The target is a glutaredoxin from Leucobacter.

Target sequence: MPTQQITIFTAGPSCIQCRLTEKLLSSLGFAYELRPADALSDELRAQAMALGAVIQAPLVLVRDASGELAQAWGGYRPDLIDVLAGERMLAA

Starting nanobody, numbered sequentially along the chain: QVQLQESGGGLVQPGGSLRLSCAASGLTSPPNVWGWFRQAPGKEREFVAMIDLIVRITDYADSVKGRFTISRDNGKNTVYLQMDSLKPEDTAVYYCAAFRVPRGPYAPEVAEPSWGQGTQVTVSS

The two are predicted to dock like this:
């Protein structure tokens, strides 16, 4: 019963870091929404930067159960994905 | 800076096999993410295969799935692309890409992949 929502802004099928992010999240059983990188609004970009994200593909946004943006990062971050998986186990 | 050298290209008949190698040098630590791309004349470079050596995941373009296999040697500085059941449509220059994914409590800048010079694969009768 997932309580968080993950959105990935991707640069497309030739983006290695985007493909790795998608593949690792899927392999760990996370659901996510894919959006093209050019659909990223100025407001979301600013919110992600305020959370410390470097704006680069893929941009990953994690919303908590209330819909609030709780975490954001740019690039392939298997370390952060692993932390996310650990937090899901503890919350379950 | 990583230096990448592809090898193993050549001329092969349809249905044949080739194994490409990509060796990295110029780093104190080996790359942990590798990819293969290809470019046919008049076409854009397209993704073929990738591997993350730490979390041990792979991905392939649909056009090569089941025919191509990416793997590594035990030394971690060389990856291979085994290409079986080759078709004329696989004719291209094949490029290797590699980089290290950093880790840390902050969101460090992730470097773009380094690219090799390419190796020609020609599938023709």

Nothing here is measured: the structures are modelled, and each change in binding is a prediction of how well that variant's interface holds together.

The first mutant, p.Val110Pro in CDR3, is expected to bind about as well as the starting nanobody. Valine rests against target Gln17, and the proline ring does the same. One small nonpolar side chain seems to stand in for another, and the parent sequence stays as it is.

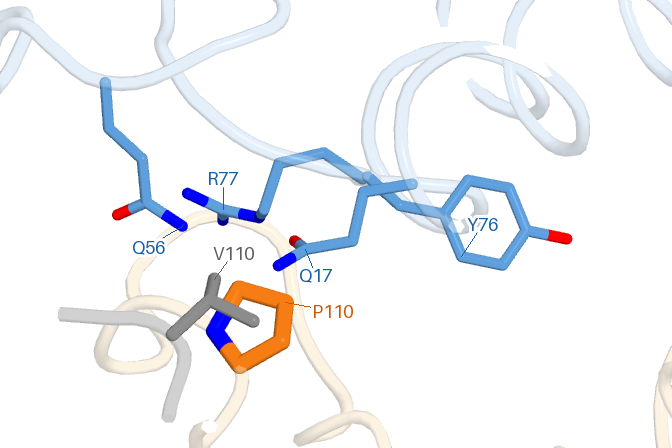
p.Val110Pro, with the old side chain in gray, the new one in orange, and target Gln17, Gln56, Tyr76 and Arg77 in blue. Each close-up shows one of several predicted models, with close polar atoms joined by dashes; only those that persist from model to model count as bonds in the text.

With p.Phe99Tyr/p.Tyr106Glu, both in CDR3, predicted binding is essentially unchanged. Tyrosine keeps the aromatic ring and its packing against target Ile16 and Gln17. Binder position 106 makes no lasting contact with either side chain, which may be why a new charge is tolerated there.

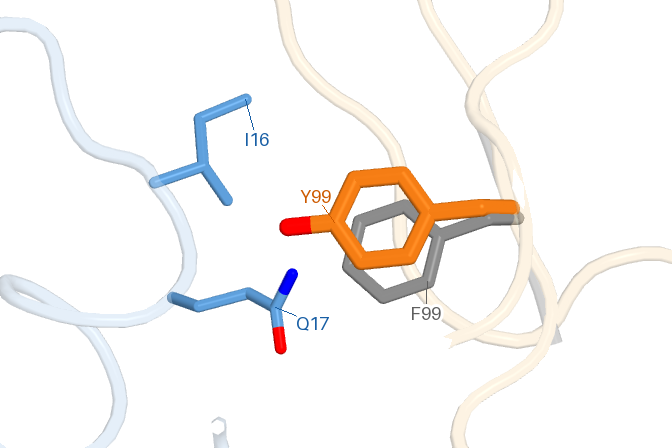
p.Phe99Tyr beside target Ile16 and Gln17.

The mutant p.Phe99Ile is also expected to match the parent sequence. Isoleucine still meets target Gln17 but no longer reaches Ile16. In CDR2, binder Met50 and Ile57 lose some packing while Asp52 and Ile54 gain some, so the changes may offset one another.

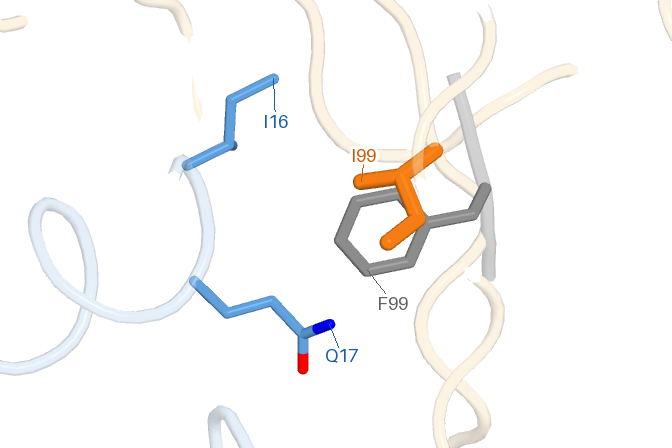
p.Phe99Ile with target Ile16 and Gln17.

For p.Val110Asn, no real change in binding is expected. The polar asparagine gives up valine's contact with target Gln17 and finds no steady replacement, suggesting that this contact contributes little in the starting design.

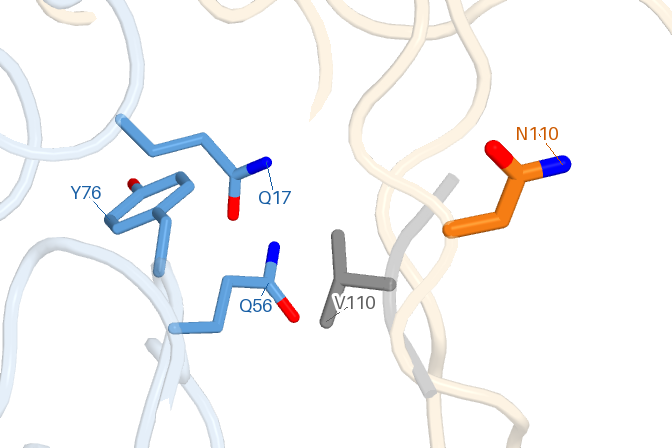
p.Val110Asn with target Gln17, Gln56 and Tyr76.

Lengthening a CDR3 side chain with p.Val101Leu leaves predicted binding about level. Valine lies against target Tyr76 and Pro78, whereas leucine keeps Tyr76 and trades Pro78 for Gln17. Binder Phe47 gains packing on target Ile16, and binder Asp52 loses its packing on Tyr76. Either aliphatic residue appears to suit the site.

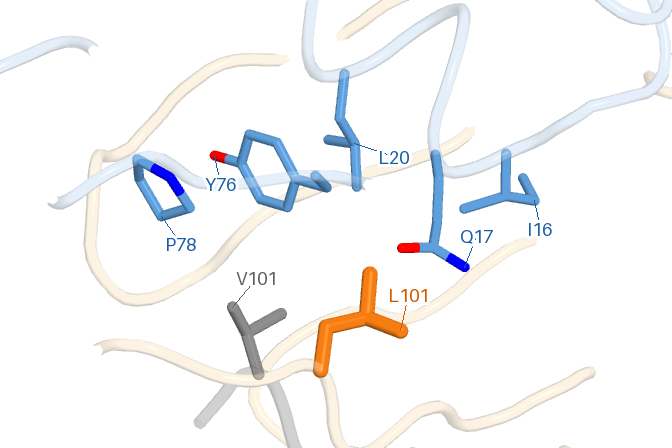
p.Val101Leu among target Ile16, Gln17, Leu20, Tyr76 and Pro78.

The mutant p.Asp52Ile/p.Ala107Leu is expected to be a much weaker binder. In the parent sequence, Asp52 of CDR2 packs against target Tyr76 and hydrogen-bonds to it, while Ala107 of CDR3 just grazes target Arg77. The mutant cannot be placed reliably on the target, so its contacts are unknown. Isoleucine's side chain cannot make that hydrogen bond, and leucine adds bulk, but their effects cannot be separated.

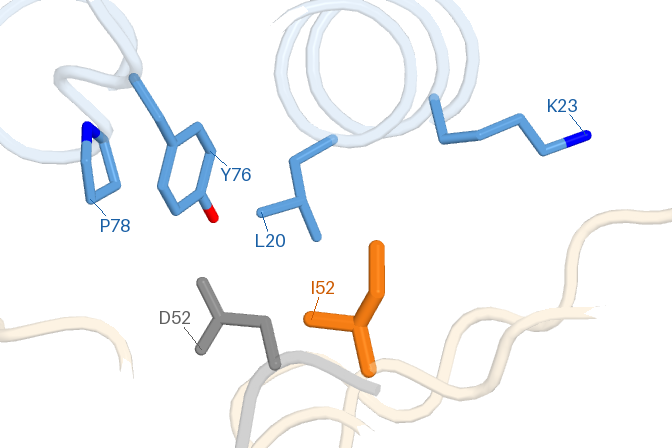
p.Asp52Ile with target Leu20, Lys23, Tyr76 and Pro78.

On its own, p.Tyr106Asn is expected to give neither a stronger nor a weaker binder. Neither side chain settles against the target. Together with the earlier glutamate, this suggests that binder position 106 has little need of its aromatic ring.

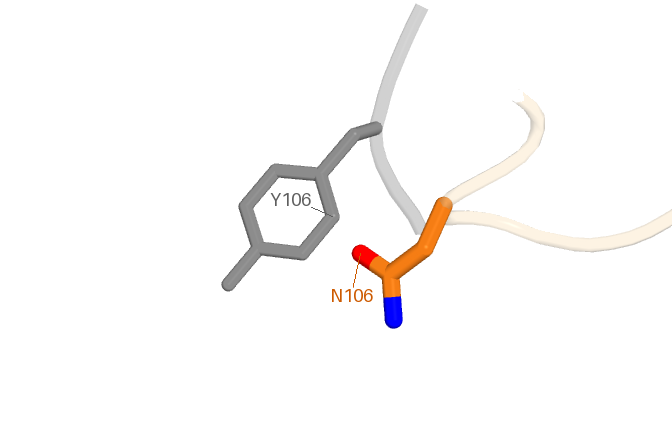
p.Tyr106Asn, with no target residue near enough to draw.

A weaker binder is expected from p.Asp59Glu in CDR2. Glutamate preserves the salt bridge to target Arg19, but the neighbouring binder Tyr60 loses its backbone hydrogen bond to that arginine. The extra methylene probably shifts the geometry so that both interactions no longer fit. Conserving a charge does not always conserve the arrangement around it.

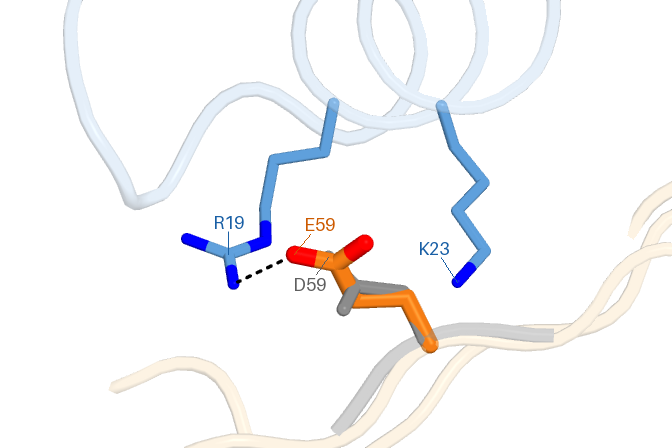
p.Asp59Glu with target Arg19 and Lys23.

The CDR3 mutant p.Glu109Pro/p.Val110Pro is expected to be a much stronger binder, and it becomes the parent sequence. Glu109 only brushes target Gln56, whereas Pro109 packs against target Gln17 and forms a backbone hydrogen bond to Gln56. Position 110 moves from packing on Gln17 to a backbone hydrogen bond with it. Binder Pro108 also settles onto target Gln56, Gly74 and Gly75, although binder Ile57 leaves target Leu20.

Proline restricts the backbone, so a run of prolines may hold the loop in a shape that fits this surface. Since p.Val110Pro alone changes little, the gain appears to require the substitution at 109, either by itself or in concert with Pro110.

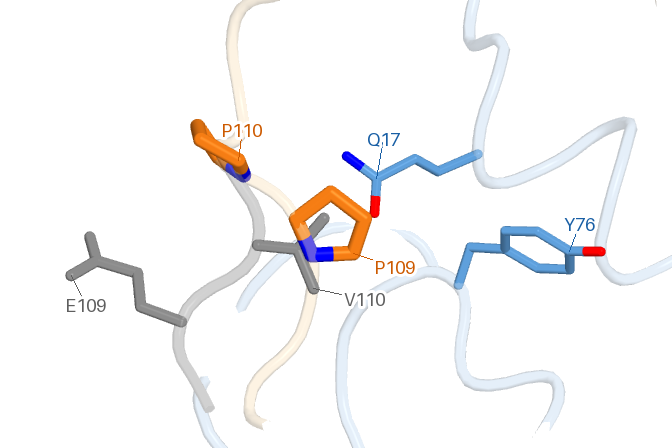
p.Glu109Pro/p.Val110Pro with target Gln17 and Tyr76, the old binder overlaid on the new pose.

Next, p.Met50Ala in CDR2 is expected to be a stronger binder and is carried forward. Methionine lies against target Arg19 and Leu20, and alanine retains only Leu20. However, binder Val33 now reaches target Tyr76, and binder Ile57 returns to Leu20. CDR3 loses a backbone hydrogen bond from Tyr106 to target Arg77 and some Pro108 packing. A plausible reading is that the smaller side chain lets its neighbours seat more closely.

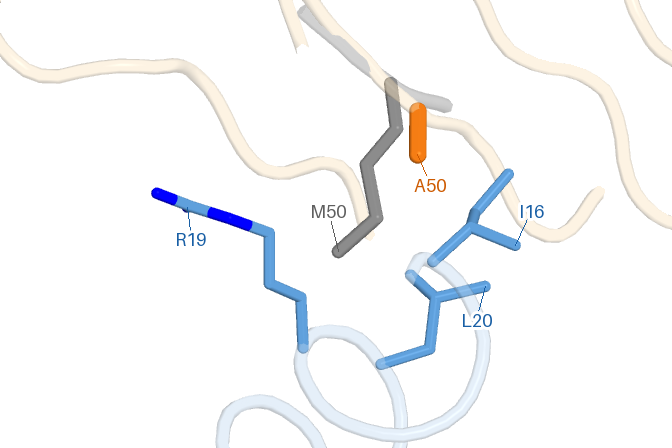
p.Met50Ala facing target Ile16, Arg19 and Leu20.

Predicted binding holds steady with p.Pro109Tyr, which is not kept. In the current parent sequence, Pro109 only skims target Val54 and Gln56, and tyrosine makes no stable contact. Proline itself is therefore not essential in this background, and removing the original glutamate may account for part of the earlier gain.

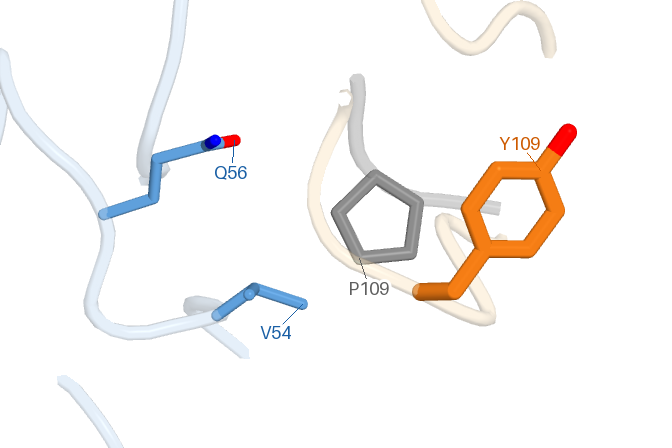
p.Pro109Tyr near target Val54 and Gln56.

In CDR2, p.Ile57Asp is expected to make a weaker binder. Isoleucine covers target Leu20, Lys23 and Leu24, while aspartate replaces this with a salt bridge to Lys23. Despite some new packing nearby, binder Val33 comes off target Tyr76 and binder Ala50 off Leu20. An ion pair with a flexible lysine seems poor compensation for uncovering a hydrophobic helix face.

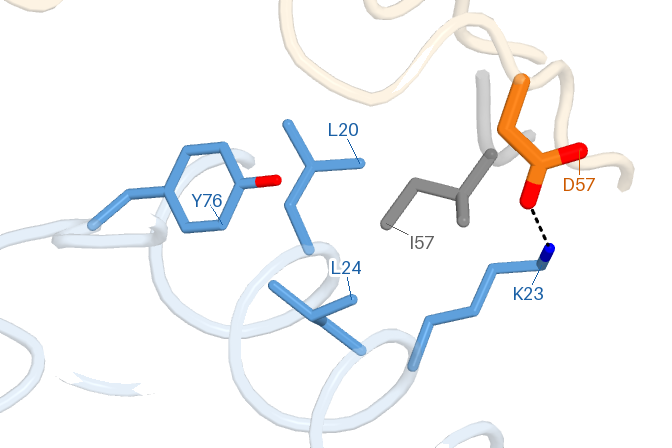
p.Ile57Asp with target Leu20, Lys23, Leu24 and Tyr76.

The nearby p.Val55Asp is likewise expected to be a weaker binder. Valine lightly touches target Tyr76 and Pro78, and aspartate finds no steady partner, although binder Asp59 gains a salt bridge to target Lys23. The contacts hardly explain the loss. An unpaired charge near a largely nonpolar patch is one possible cause.

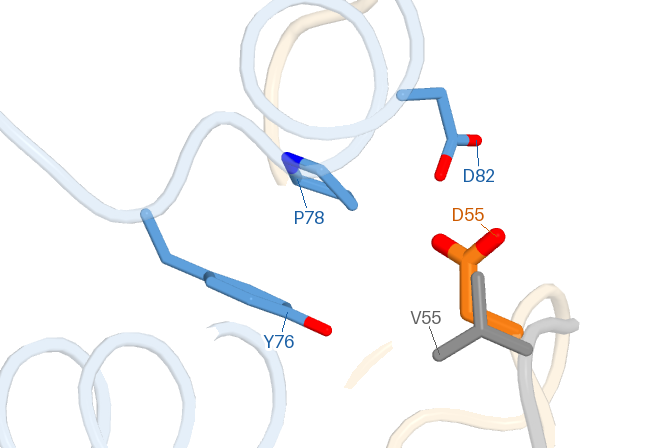
p.Val55Asp with target Tyr76, Pro78 and Asp82.

With p.Asn32Asp in CDR1, the nanobody is expected to be a stronger binder, and this mutant becomes the parent sequence. Neither residue makes lasting contact with the target. Elsewhere, binder Phe47 and Ala107 gain backbone hydrogen bonds to target Ser14 and Arg77, respectively, and binder Pro109 packs against target Gln56. The effect is presumably indirect, and the contacts do not reveal how it arises.

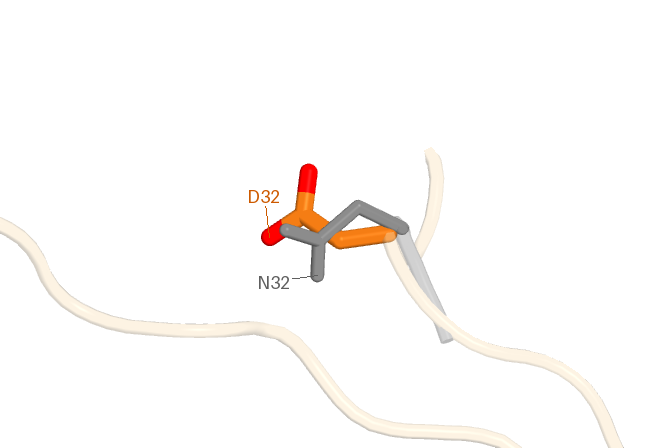
p.Asn32Asp, with no target residue within drawing range.

A much weaker binder is expected from p.Thr58Arg/p.Ala111Met. Before and after, position 58 in CDR2 only grazes target Lys23, and position 111 in CDR3 only grazes target Gln17. Although a little packing appears elsewhere, binder Phe47 and Asp59 lose their packing on target Ser14 and Arg19, and the bond from binder Ala107 to target Arg77 disappears. Larger side chains at the rim may disturb the fit, but neither substitution can be singled out.

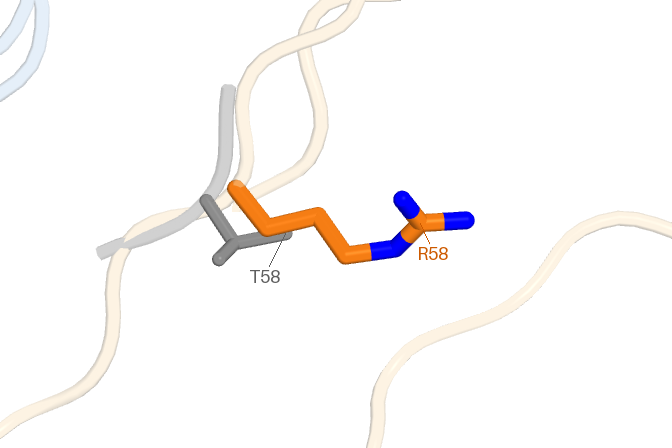
p.Thr58Arg, with no target residue close enough to show.

The mutant p.Ile57Val/p.Ala107Leu is expected to be a far weaker binder. The shorter valine keeps target Lys23 and Leu24 but misses Leu20, and Leu107 lacks alanine's backbone hydrogen bond to target Arg77. Binder Phe47 also leaves target Ser14, which binder Phe37 now touches. Both mutants carrying Leu107 fare badly, which casts suspicion on it, though it is never tested alone.

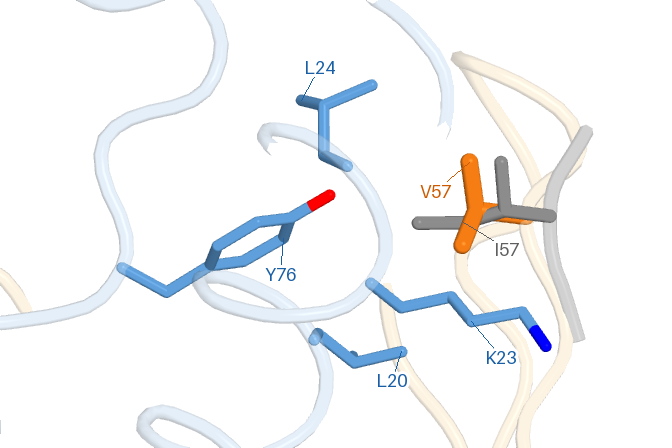
p.Ile57Val with target Leu20, Lys23, Leu24 and Tyr76.

By itself, p.Phe99Val is expected to give a much weaker binder. Valine retains target Gln17 but cannot reach Ile16. Binder Phe47 loses its hold on target Ser14 and binder Asp59 its packing on target Arg19, despite new contacts from binder Phe37 and Ala111. Isoleucine also loses Ile16, yet is tolerated in the starting design, so that contact alone cannot be the explanation. Valine may simply be too small, or the remodelled interface may depend more on this position.

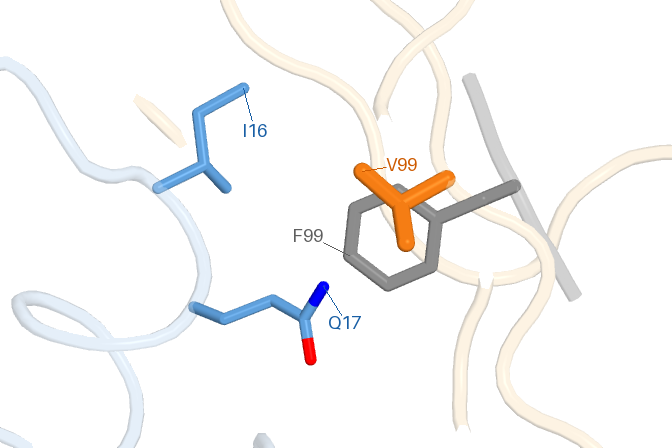
p.Phe99Val beside target Ile16 and Gln17.

For p.Ile57Tyr/p.Phe99Tyr, the expectation is a far weaker binder. Tyr99 preserves the packing on target Ile16 and Gln17, while Tyr57 meets target Lys23 and Leu24 but not Leu20. Binder Thr58 gains a backbone hydrogen bond to Lys23, but binder Val33, Ala50 and Asp59 all lose packing. The earlier tolerance of Tyr99 points tentatively to the bulky ring at 57, although that comparison involves a different parent sequence.

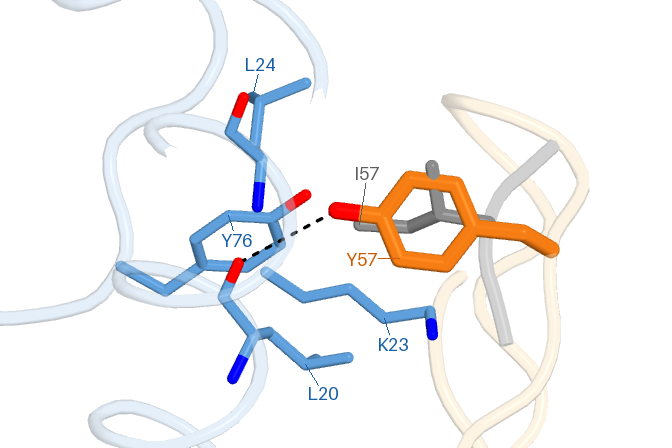
p.Ile57Tyr with target Leu20, Lys23, Leu24 and Tyr76.

The mutant p.Gly35Asp/p.Pro109Asn is expected to be a much weaker binder. In CDR1, a glycine that scarcely meets target Ile16 becomes a charged residue pressed against it. Pro109, which by now packs on target Val54, Gln56 and Gly74, gives way to an asparagine that only brushes Val54. Binder Phe37 loses target Ile16, binder Ala50 loses target Leu20, and binder Ala107 no longer bonds to target Arg77. A carboxylate against a hydrophobic side chain and a looser CDR3 could each contribute.

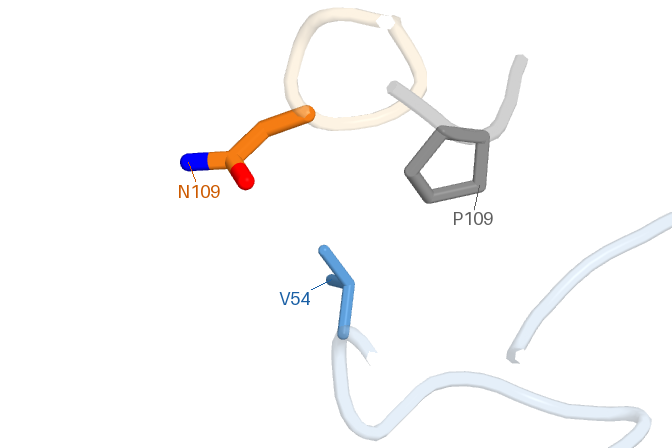
p.Gly35Asp/p.Pro109Asn, showing Asn109 and target Val54 with the old binder overlaid on the new pose.

The best design overall is p.Asn32Asp/p.Met50Ala/p.Glu109Pro/p.Val110Pro. It is expected to be a much stronger binder than the starting nanobody, and its interface is modelled with confidence.

Final sequence: QVQLQESGGGLVQPGGSLRLSCAASGLTSPPDVWGWFRQAPGKEREFVAAIDLIVRITDYADSVKGRFTISRDNGKNTVYLQMDSLKPEDTAVYYCAAFRVPRGPYAPPPAEPSWGQGTQVTVSS

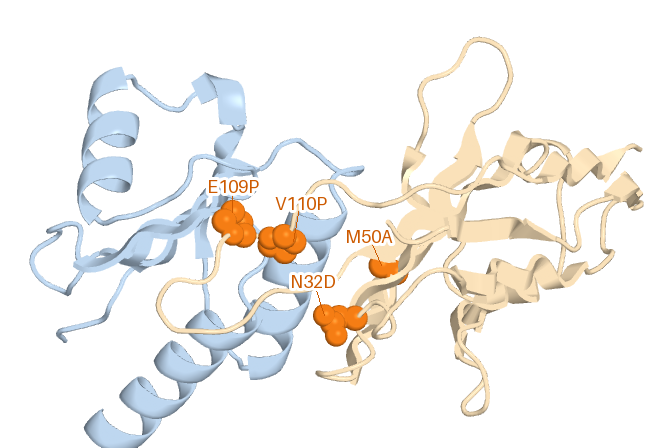
The final complex, with the target in pale blue, the binder in pale orange and the side chains that differ from the start as orange spheres.

For this target, the predictions favor close nonpolar cover of the helix bearing Ile16, Leu20 and Leu24. The binder supplies it with aromatic Phe37 and Phe99, aliphatic Val33 and Ile57, and a small alanine at 50. Polar anchors surround this patch: binder Asp59 and the Tyr60 backbone hold target Arg19, binder Asp52 bonds to target Tyr76, and binder Phe47 engages target Ser14. In CDR3, Val101 rests on target Tyr76 and Pro78, the backbone at 104 and 107 bonds to target Arg77, and prolines at 109 and 110 fit around target Gln17 and Gln56. Aspartate is favored at binder position 32 without touching the target, while 106 appears permissive.

The predictions disfavor aspartate at binder positions 55 and 57, the longer glutamate at 59, and a side chain as small as valine at 99. Evidence from paired substitutions, which is less certain, also argues against removing Asp52, resizing Ile57, putting a charge at 35, placing asparagine at 109, or adding bulk at 58, 107 and 111.